# Nanobody substitutions around a helix leucine of UPF0102 protein HYZ80_00390

A leucine on one of the target's helices sat at the center of this site, surrounded by framework and loop residues of the starting nanobody. The target was UPF0102 protein HYZ80_00390 from a Candidatus Parcubacteria bacterium, possibly just one domain of it. Every structure and outcome here was predicted by computer, and none was measured at the bench.

Target sequence: MPQTQKQFIGRHGEEAAAAFLRRLGYRIIETNWRPRRGRGELDLIASHRGALVFVEVKTRHAAVTPFPAEANITPTKIRHLQQLAARYLLEHPVWQSGPAQIDVIAVEFTEGRAPVIRHWPRAVGAPR

Starting nanobody: QVQLQESGGGLVQAGGSLRLSCAASGSFFDFAAVGWYRQAPGKLRELVAAIIGEDFTIYADSVKGRFTISRDNAKNTVYLQMNSLKAEDTAVYYCNAFPLLFSPLPSYWGQGTQVTVSS

Folding the sequences together gives this model.
């Protein structure tokens, strides 16, 4: 996938995910949050009924990838998301007193159609 | 439920060292993020160092290279080794801990321990 097309699809996927969450009554707190020092980024941070929700957004274009977007993420990415979420909570301790979760949202674009959005609440970090 | 007890503060000359300890009841630290914060009079509380899970560490720029955070899970304790201390390190140091796995457990704070660095 060309770099420019991938950047365009990713940016629109995050915007679509944020709009989806707002329609469900979520408040968007941060987009593309990065720790003050170090690597990594959290795509969306939202709140809903006192819970802090970290959102990983996966974006696909059907014509570019033959497989639909999936909730699956690698164990390495899971650890990275958990570390970033912990960093956010360390930098903003007011949120430590309530529940927190990591969700996955998949956004699939098809030319000429509205995007298909799938949402997996608590896809990462919840004990079984 | 979980209580955090800080120790190791005191008065030290500039260039000296102190080791702070944050001990927890139970086995909470096996799966917690633990942070050390400090607050000087008239200033906002700031994160100094943290350890996430077993060995992922974070340091504020002002202490990097001088302070080292570590954990001892057998003793349920997190340490902050503070070397090459400066007057600007003078503050009350607080320990904070919360679970990694997004449990709804509240975060825990210690009572604080005073560190005073004389020049």
């Amino acid at each position: 996938m060309p770099q420019t097309q991938k950047q365009f699809i990713g940016r629109h996927g995050e915007e679509a995910a944020a709009a989806f969450l707002r329609r469900l009554g979520y408040r968007i707190i941060e987009t593309n949050w990065r720790p003050r020092r170090g690597r990594g980024e959290l795509d969306l941070i939202a709140s809903h009924r006192g819970a802090l929700v970290f959102v990983e957004v996966k974006t696909r274009h059907a014509a570019v990838t033959p497989f639909p977007a999936e909730a699956n993420i690698t164990p390495t990415k899971i650890r990275h998301l958990q570390q970033l979420a912990a960093r956010y909570l360390l930098e903003h301790p007011v949120w430590q007193s309530g529940p927190a979760q990591i969700d996955v949202i998949a956004v699939e674009f098809t030319e000429g159609r509205a995007p298909v959005i799938r949402h997996w609440p608590r896809a990462v970090g919840a004990p079984r | 439920q979980v209580q955090l007890q800080e120790s190791g503060g005191g008065l030290v000359q500039a260039g000296g060292s102190l080791r702070l300890s944050c001990a927890a009841s139970g086995s909470f630290f096996d799966f917690a993020a633990v942070g050390w914060y400090r607050q000087a009079p008239g200033k906002l509380r700031e994160l100094v160092a943290a350890i996430i899970g077993e060995d992922f560490t974070i340091y504020a720029d002002s202490v990097k290279g001088r302070f080292t955070i570590s954990r001892d899970n057998a003793k349920n304790t997190v340490y902050l080794q503070m070397n090459s201390l400066k007057a600007e390190d003078t503050a009350v140091y607080y320990c904070n801990a919360f679970p990694l796995l997004f449990s709804p457990l509240p975060s825990y704070w210690g009572q604080g321990t005073q560190v005073t660095v004389s020049s």

Numbering runs sequentially along each chain and follows no antibody scheme. The central leucine was target Leu90, contacted by binder Leu47, Ala50, Ile52 and Phe98, with Tyr37 hydrogen-bonded to its backbone. Substitutions were always in the binder, and each variant was compared with its parent, the best design up to that point.

## Phenylalanine 56 to asparagine

Phe56, in CDR2, lay against target Gln83. The variant scored above the starting design and became the parent. Asn56 hydrogen-bonded to target Gln83 and Arg87, and binder Ile52 gained contact with Arg87. An amide probably suited these polar helix residues better than a ring with no hydrogen-bonding groups.

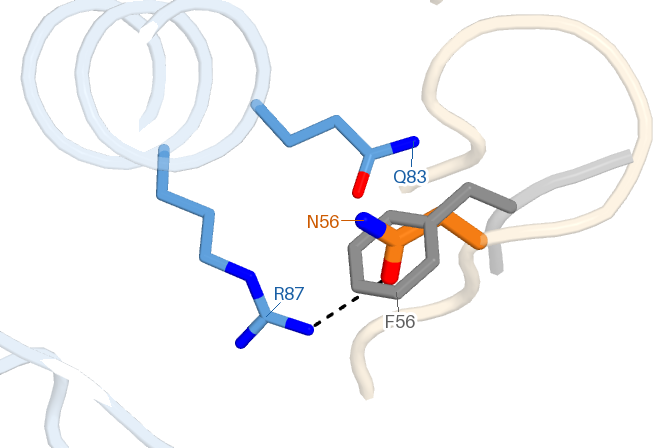
Phenylalanine 56 (gray) to asparagine (orange), with target Gln83 and Arg87 in blue. Each close-up shows one of several predicted models, with close polar atoms joined by dashes; a bond that most other predictions lack is treated as absent in the text.

## Phenylalanine 31 to threonine, proline 99 to asparagine, phenylalanine 102 to proline

Phe31 in CDR1 and Pro99 in CDR3 had no consistent target contact, while Phe102 rested on target Ile102. Computed binding went up, and all three substitutions were carried forward. None of the new residues touched the target consistently, so contacts did not explain the gain. Moving a proline may have reshaped CDR3, but no single substitution could be credited.

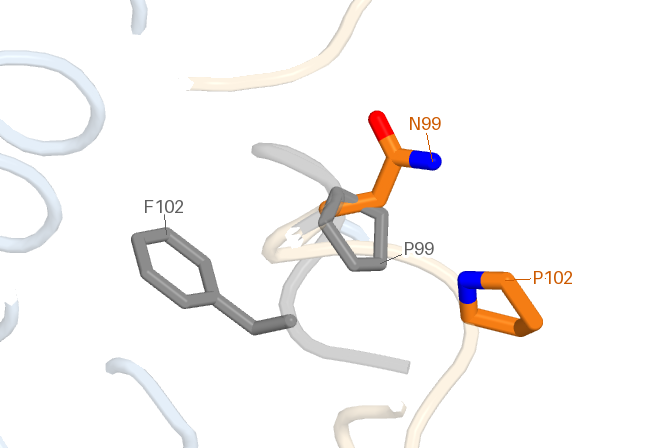
Phenylalanine 102 to proline and proline 99 to asparagine, with the old binder overlaid on the new pose.

## Isoleucine 58 to glycine, leucine 105 to glutamate, serine 107 to lysine

Ile58 in CDR2 leaned on target Arg87. In CDR3, Leu105 grazed target Leu89, Gln96 and Gly98 through Ala100, and Ser107 hydrogen-bonded to Gln96. The calculation strongly disfavored this combination, which was dropped. No reliable pose emerged. Lost packing, or new charges against an uncharged patch, could have been responsible.

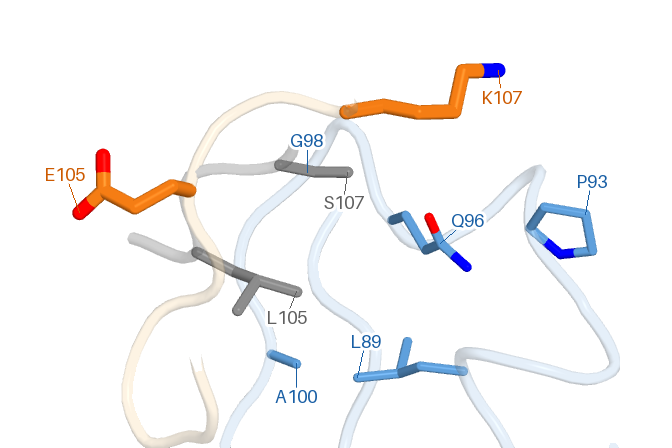
Leucine 105 to glutamate and serine 107 to lysine, near target Leu89, Gln96 and Ala100.

## Alanine 33 to leucine, serine 103 to aspartate

Ala33 in CDR1 brushed target Ala86 and Leu90, and Ser103 in CDR3 brushed Pro99, Ala100 and Arg122. This variant scored far below the parent and could not be placed with confidence. Leucine may have crowded the helix, although the aspartate could also have contributed.

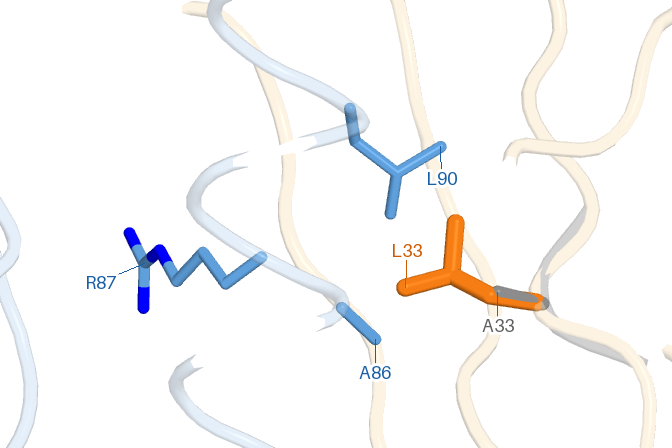
Alanine 33 to leucine, overlaid on the parent's pose beside target Ala86, Arg87 and Leu90.

## Asparagine 56 to aspartate, proline 104 to serine, leucine 105 to phenylalanine

In this parent, Asn56 hydrogen-bonded to target Gln83, Pro104 had no regular partner, and Leu105 skimmed the patch around target Leu89 and Gln96. Computed binding went down, and the parent stayed. Asp56 formed a salt bridge with target Arg87, but the Gln83 hydrogen bond disappeared, as did binder Ile52's contact with Gln83. Ser104 just reached target Ala100, and Phe105 had no lasting contact. The salt bridge apparently did not offset the other changes.

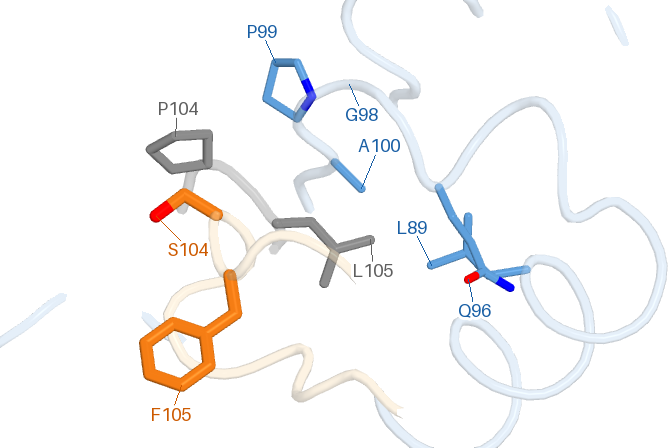
Leucine 105 to phenylalanine and proline 104 to serine, near target Leu89, Gln96 and Ala100.

## Aspartate 30 to serine

Asp30, in CDR1, made no persistent target contact. The variant scored about level with the parent and was not kept. Serine found no partner either, suggesting that the charge here mattered little.

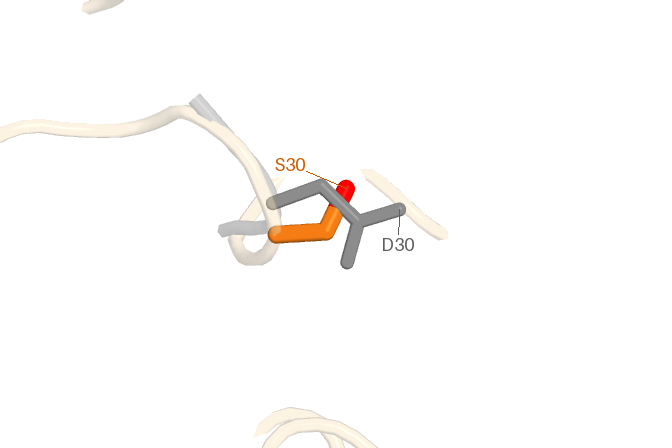
Aspartate 30 to serine, with no target residue near enough to draw.

## Valine 34 to phenylalanine, glycine 35 to glutamate

Both CDR1 residues lightly touched target Leu90. Computed binding fell sharply, and the pair was discarded. There was no trustworthy pose to inspect, but added bulk, or a carboxylate buried beside the leucine, would plausibly have obstructed the site.

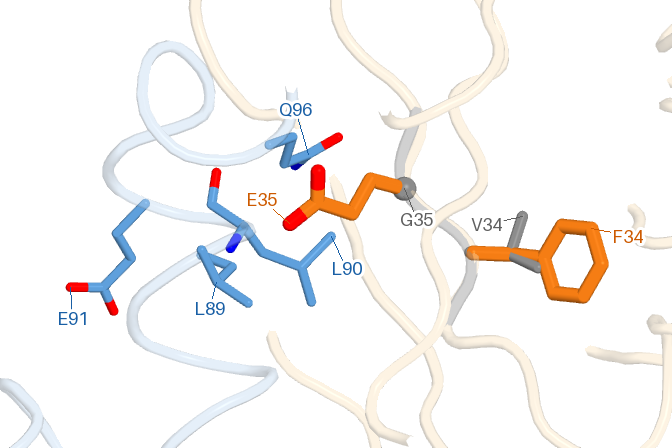
Glycine 35 to glutamate and valine 34 to phenylalanine, overlaid on the parent's pose near target Leu89, Leu90 and Glu91.

## Phenylalanine 98 to valine

Phe98, in CDR3, spanned target Ala86, Leu89, Leu90 and Gln96. The calculation disfavored valine, so phenylalanine stayed. Val98 reached only Leu90 and Gln96. Binder Leu47 and Ala50 also lost Leu90, and Ile52 lost Ala86. The large ring seemed both to cover this hydrophobic patch and to keep its neighbors seated.

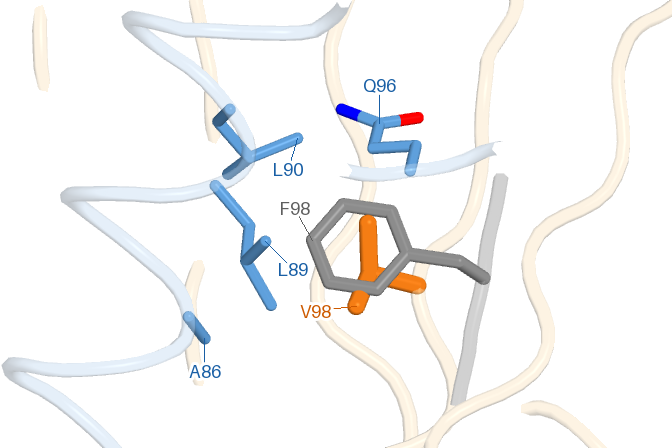
Phenylalanine 98 to valine, against target Ala86, Leu89, Leu90 and Gln96.

## Alanine 33 to phenylalanine, phenylalanine 98 to lysine, leucine 101 to asparagine

Ala33 bordered target Ala86 and Leu90, Phe98 covered that same patch, and Leu101 in CDR3 lay on target Gly125. The variant scored far below the parent and yielded no dependable pose. Putting a charge in place of the ring was a likely cause, as was enlarging position 33, but the effects could not be separated.

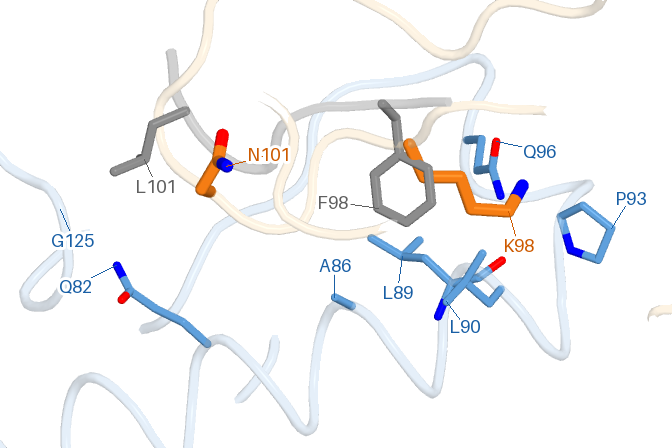
Phenylalanine 98 to lysine and leucine 101 to asparagine, overlaid on the parent's pose near target Leu89, Leu90 and Gly125.

## Leucine 101 to histidine

Leu101's partner in this parent was target Gly125. Computed binding was essentially unchanged, and leucine was retained. His101 hydrogen-bonded to target Gln82 instead, perhaps an even trade for the lost packing.

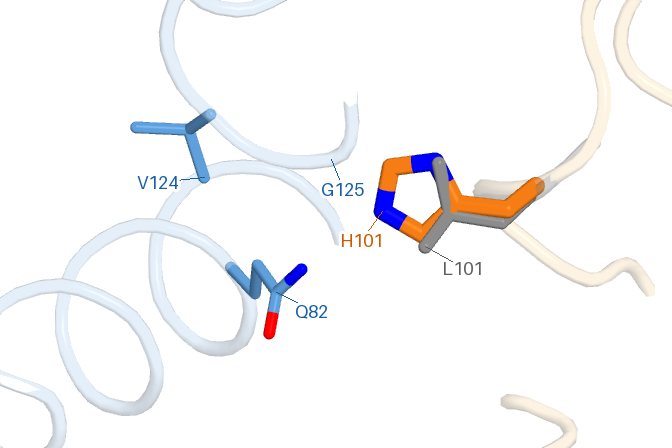
Leucine 101 to histidine, with target Gln82, Val124 and Gly125.

## Isoleucine 52 to methionine

Ile52, in CDR2, nestled against target Gln83, Ala86, Arg87 and Leu90. Methionine was strongly disfavored by the calculation and was not adopted. It kept those partners except Gln83, while binder Leu100 lost target Ala86. These modest losses hardly explained so large a drop, though the branched isoleucine may have fitted the helix better than a long, flexible chain.

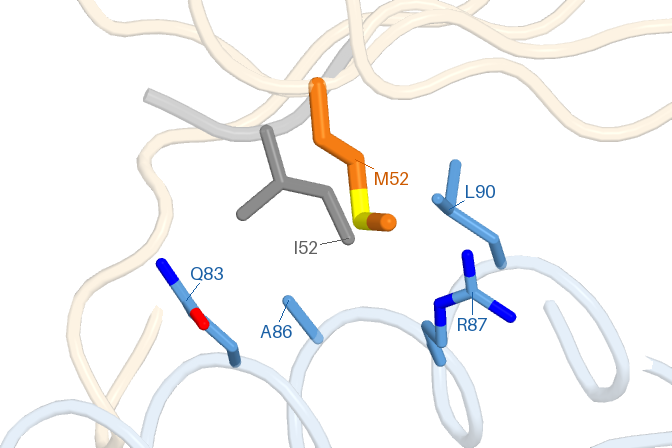
Isoleucine 52 to methionine, against target Gln83, Ala86, Arg87 and Leu90.

## Glycine 35 to valine, asparagine 96 to glutamine

Gly35 just reached target Leu90, and binder Asn96 in CDR3 hydrogen-bonded to target Gln96. Computed binding went down steeply, leaving the parent in place. The pose was too uncertain to read. Valine may have crowded Leu90, consistent with the earlier glutamate variant, or the longer amide may have misplaced the hydrogen bond.

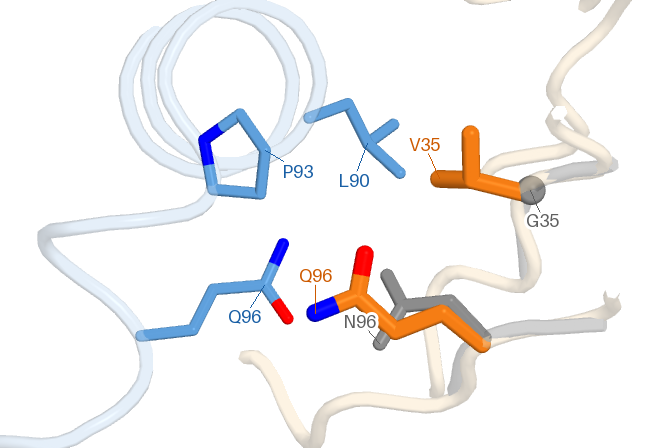
Asparagine 96 to glutamine and glycine 35 to valine, overlaid on the parent's pose near target Leu90, Pro93 and Gln96.

## Glycine 53 to serine, proline 104 to glycine

Neither Gly53 in CDR2 nor Pro104 in CDR3 contacted the target regularly. The variant scored above the parent and replaced it. Ser53 only grazed target Gln83, and Gly104 had no consistent partner. Elsewhere, binder Leu47 gained target Glu91 and Ile58 gained Leu90, although Leu100 lost Ala86 and Lys64 approached the like-charged target Arg36. The benefit was probably indirect, perhaps through loop geometry, and could not be assigned to either substitution.

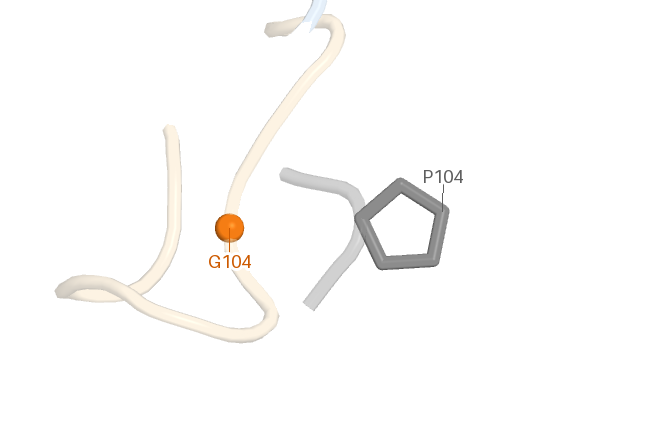
Proline 104 to glycine, with the old binder overlaid on the new pose.

## Serine 107 to isoleucine

Ser107 held target Gln96 through packing and hydrogen bonds, including one between backbones. Isoleucine scored below the parent and was set aside. It still touched Gln96 but lost the hydrogen bonds, while binder Phe98 lost Gln96 and Leu47 lost Leu90. A small polar residue appeared to anchor this end of CDR3 better.

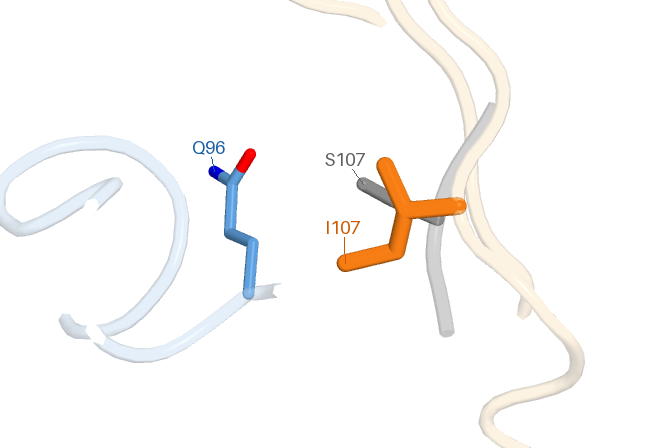
Serine 107 to isoleucine, beside target Gln96.

## Leucine 101 to serine

In the current parent, Leu101 lay against target strand residues Phe54, Ala100, Gln101 and Ile102, with a backbone hydrogen bond to Gln82. Computed binding went down, so leucine stayed. Ser101 merely brushed Ala100. Binder Leu100 gained target Leu89, but Leu47 lost Glu91 and Pro106 lost Ser97. Since histidine had been tolerated in the earlier parent, serine's small size was a likelier problem than its polarity.

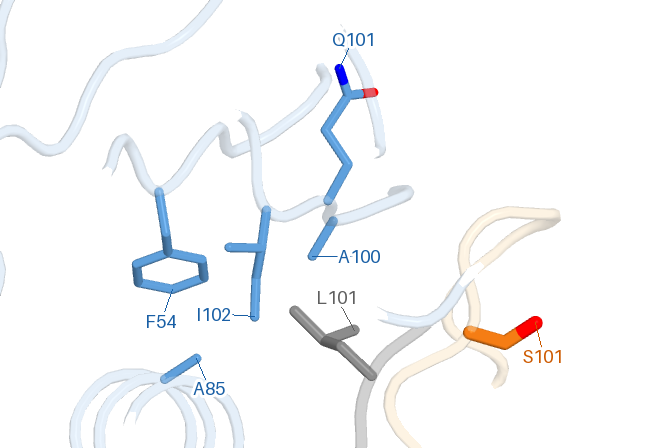
Leucine 101 to serine, near target Phe54, Ala100, Gln101 and Ile102.

## The best design and what this target wants

The best design carried Thr31, Ser53, Asn56, Asn99, Pro102 and Gly104. It scored far above the start, with a confidently predicted interface.

Final sequence: QVQLQESGGGLVQAGGSLRLSCAASGSFFDTAAVGWYRQAPGKLRELVAAIISEDNTIYADSVKGRFTISRDNAKNTVYLQMNSLKAEDTAVYYCNAFNLLPSGLPSYWGQGTQVTVSS

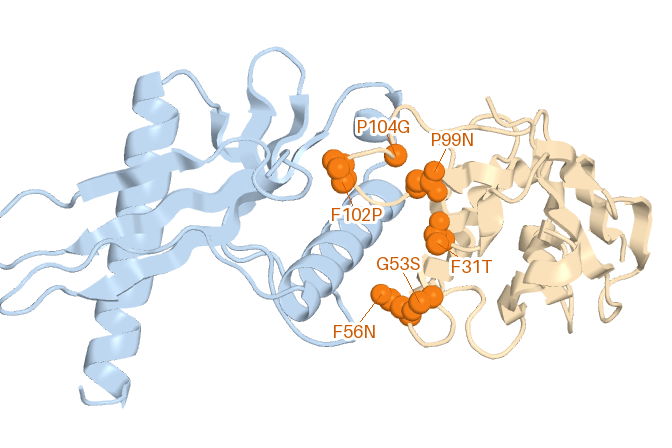
The whole final complex, with the target pale blue, the binder pale orange and side chains that differ from the start as orange spheres.

The predictions favored a close hydrophobic fit over target Ala86, Leu89 and Leu90. Its core was a large aromatic at binder position 98 and a branched isoleucine at 52, supported by Leu47, Ala50 and Ile58. They also favored a side chain at binder position 101 large enough to reach the target strands.

At the rim, the predictions favored neutral hydrogen-bonding residues: binder Asn56 for target Gln83 and Arg87, and binder Ser107 for target Gln96, which binder Asn96 also engaged.

The substitutions to avoid were those that shrank positions 98 or 101, or put methionine at 52 or isoleucine at 107. Larger residues at binder positions 33 to 35 and new charges near the hydrophobic patch also looked unfavorable, though they were only tested in combinations.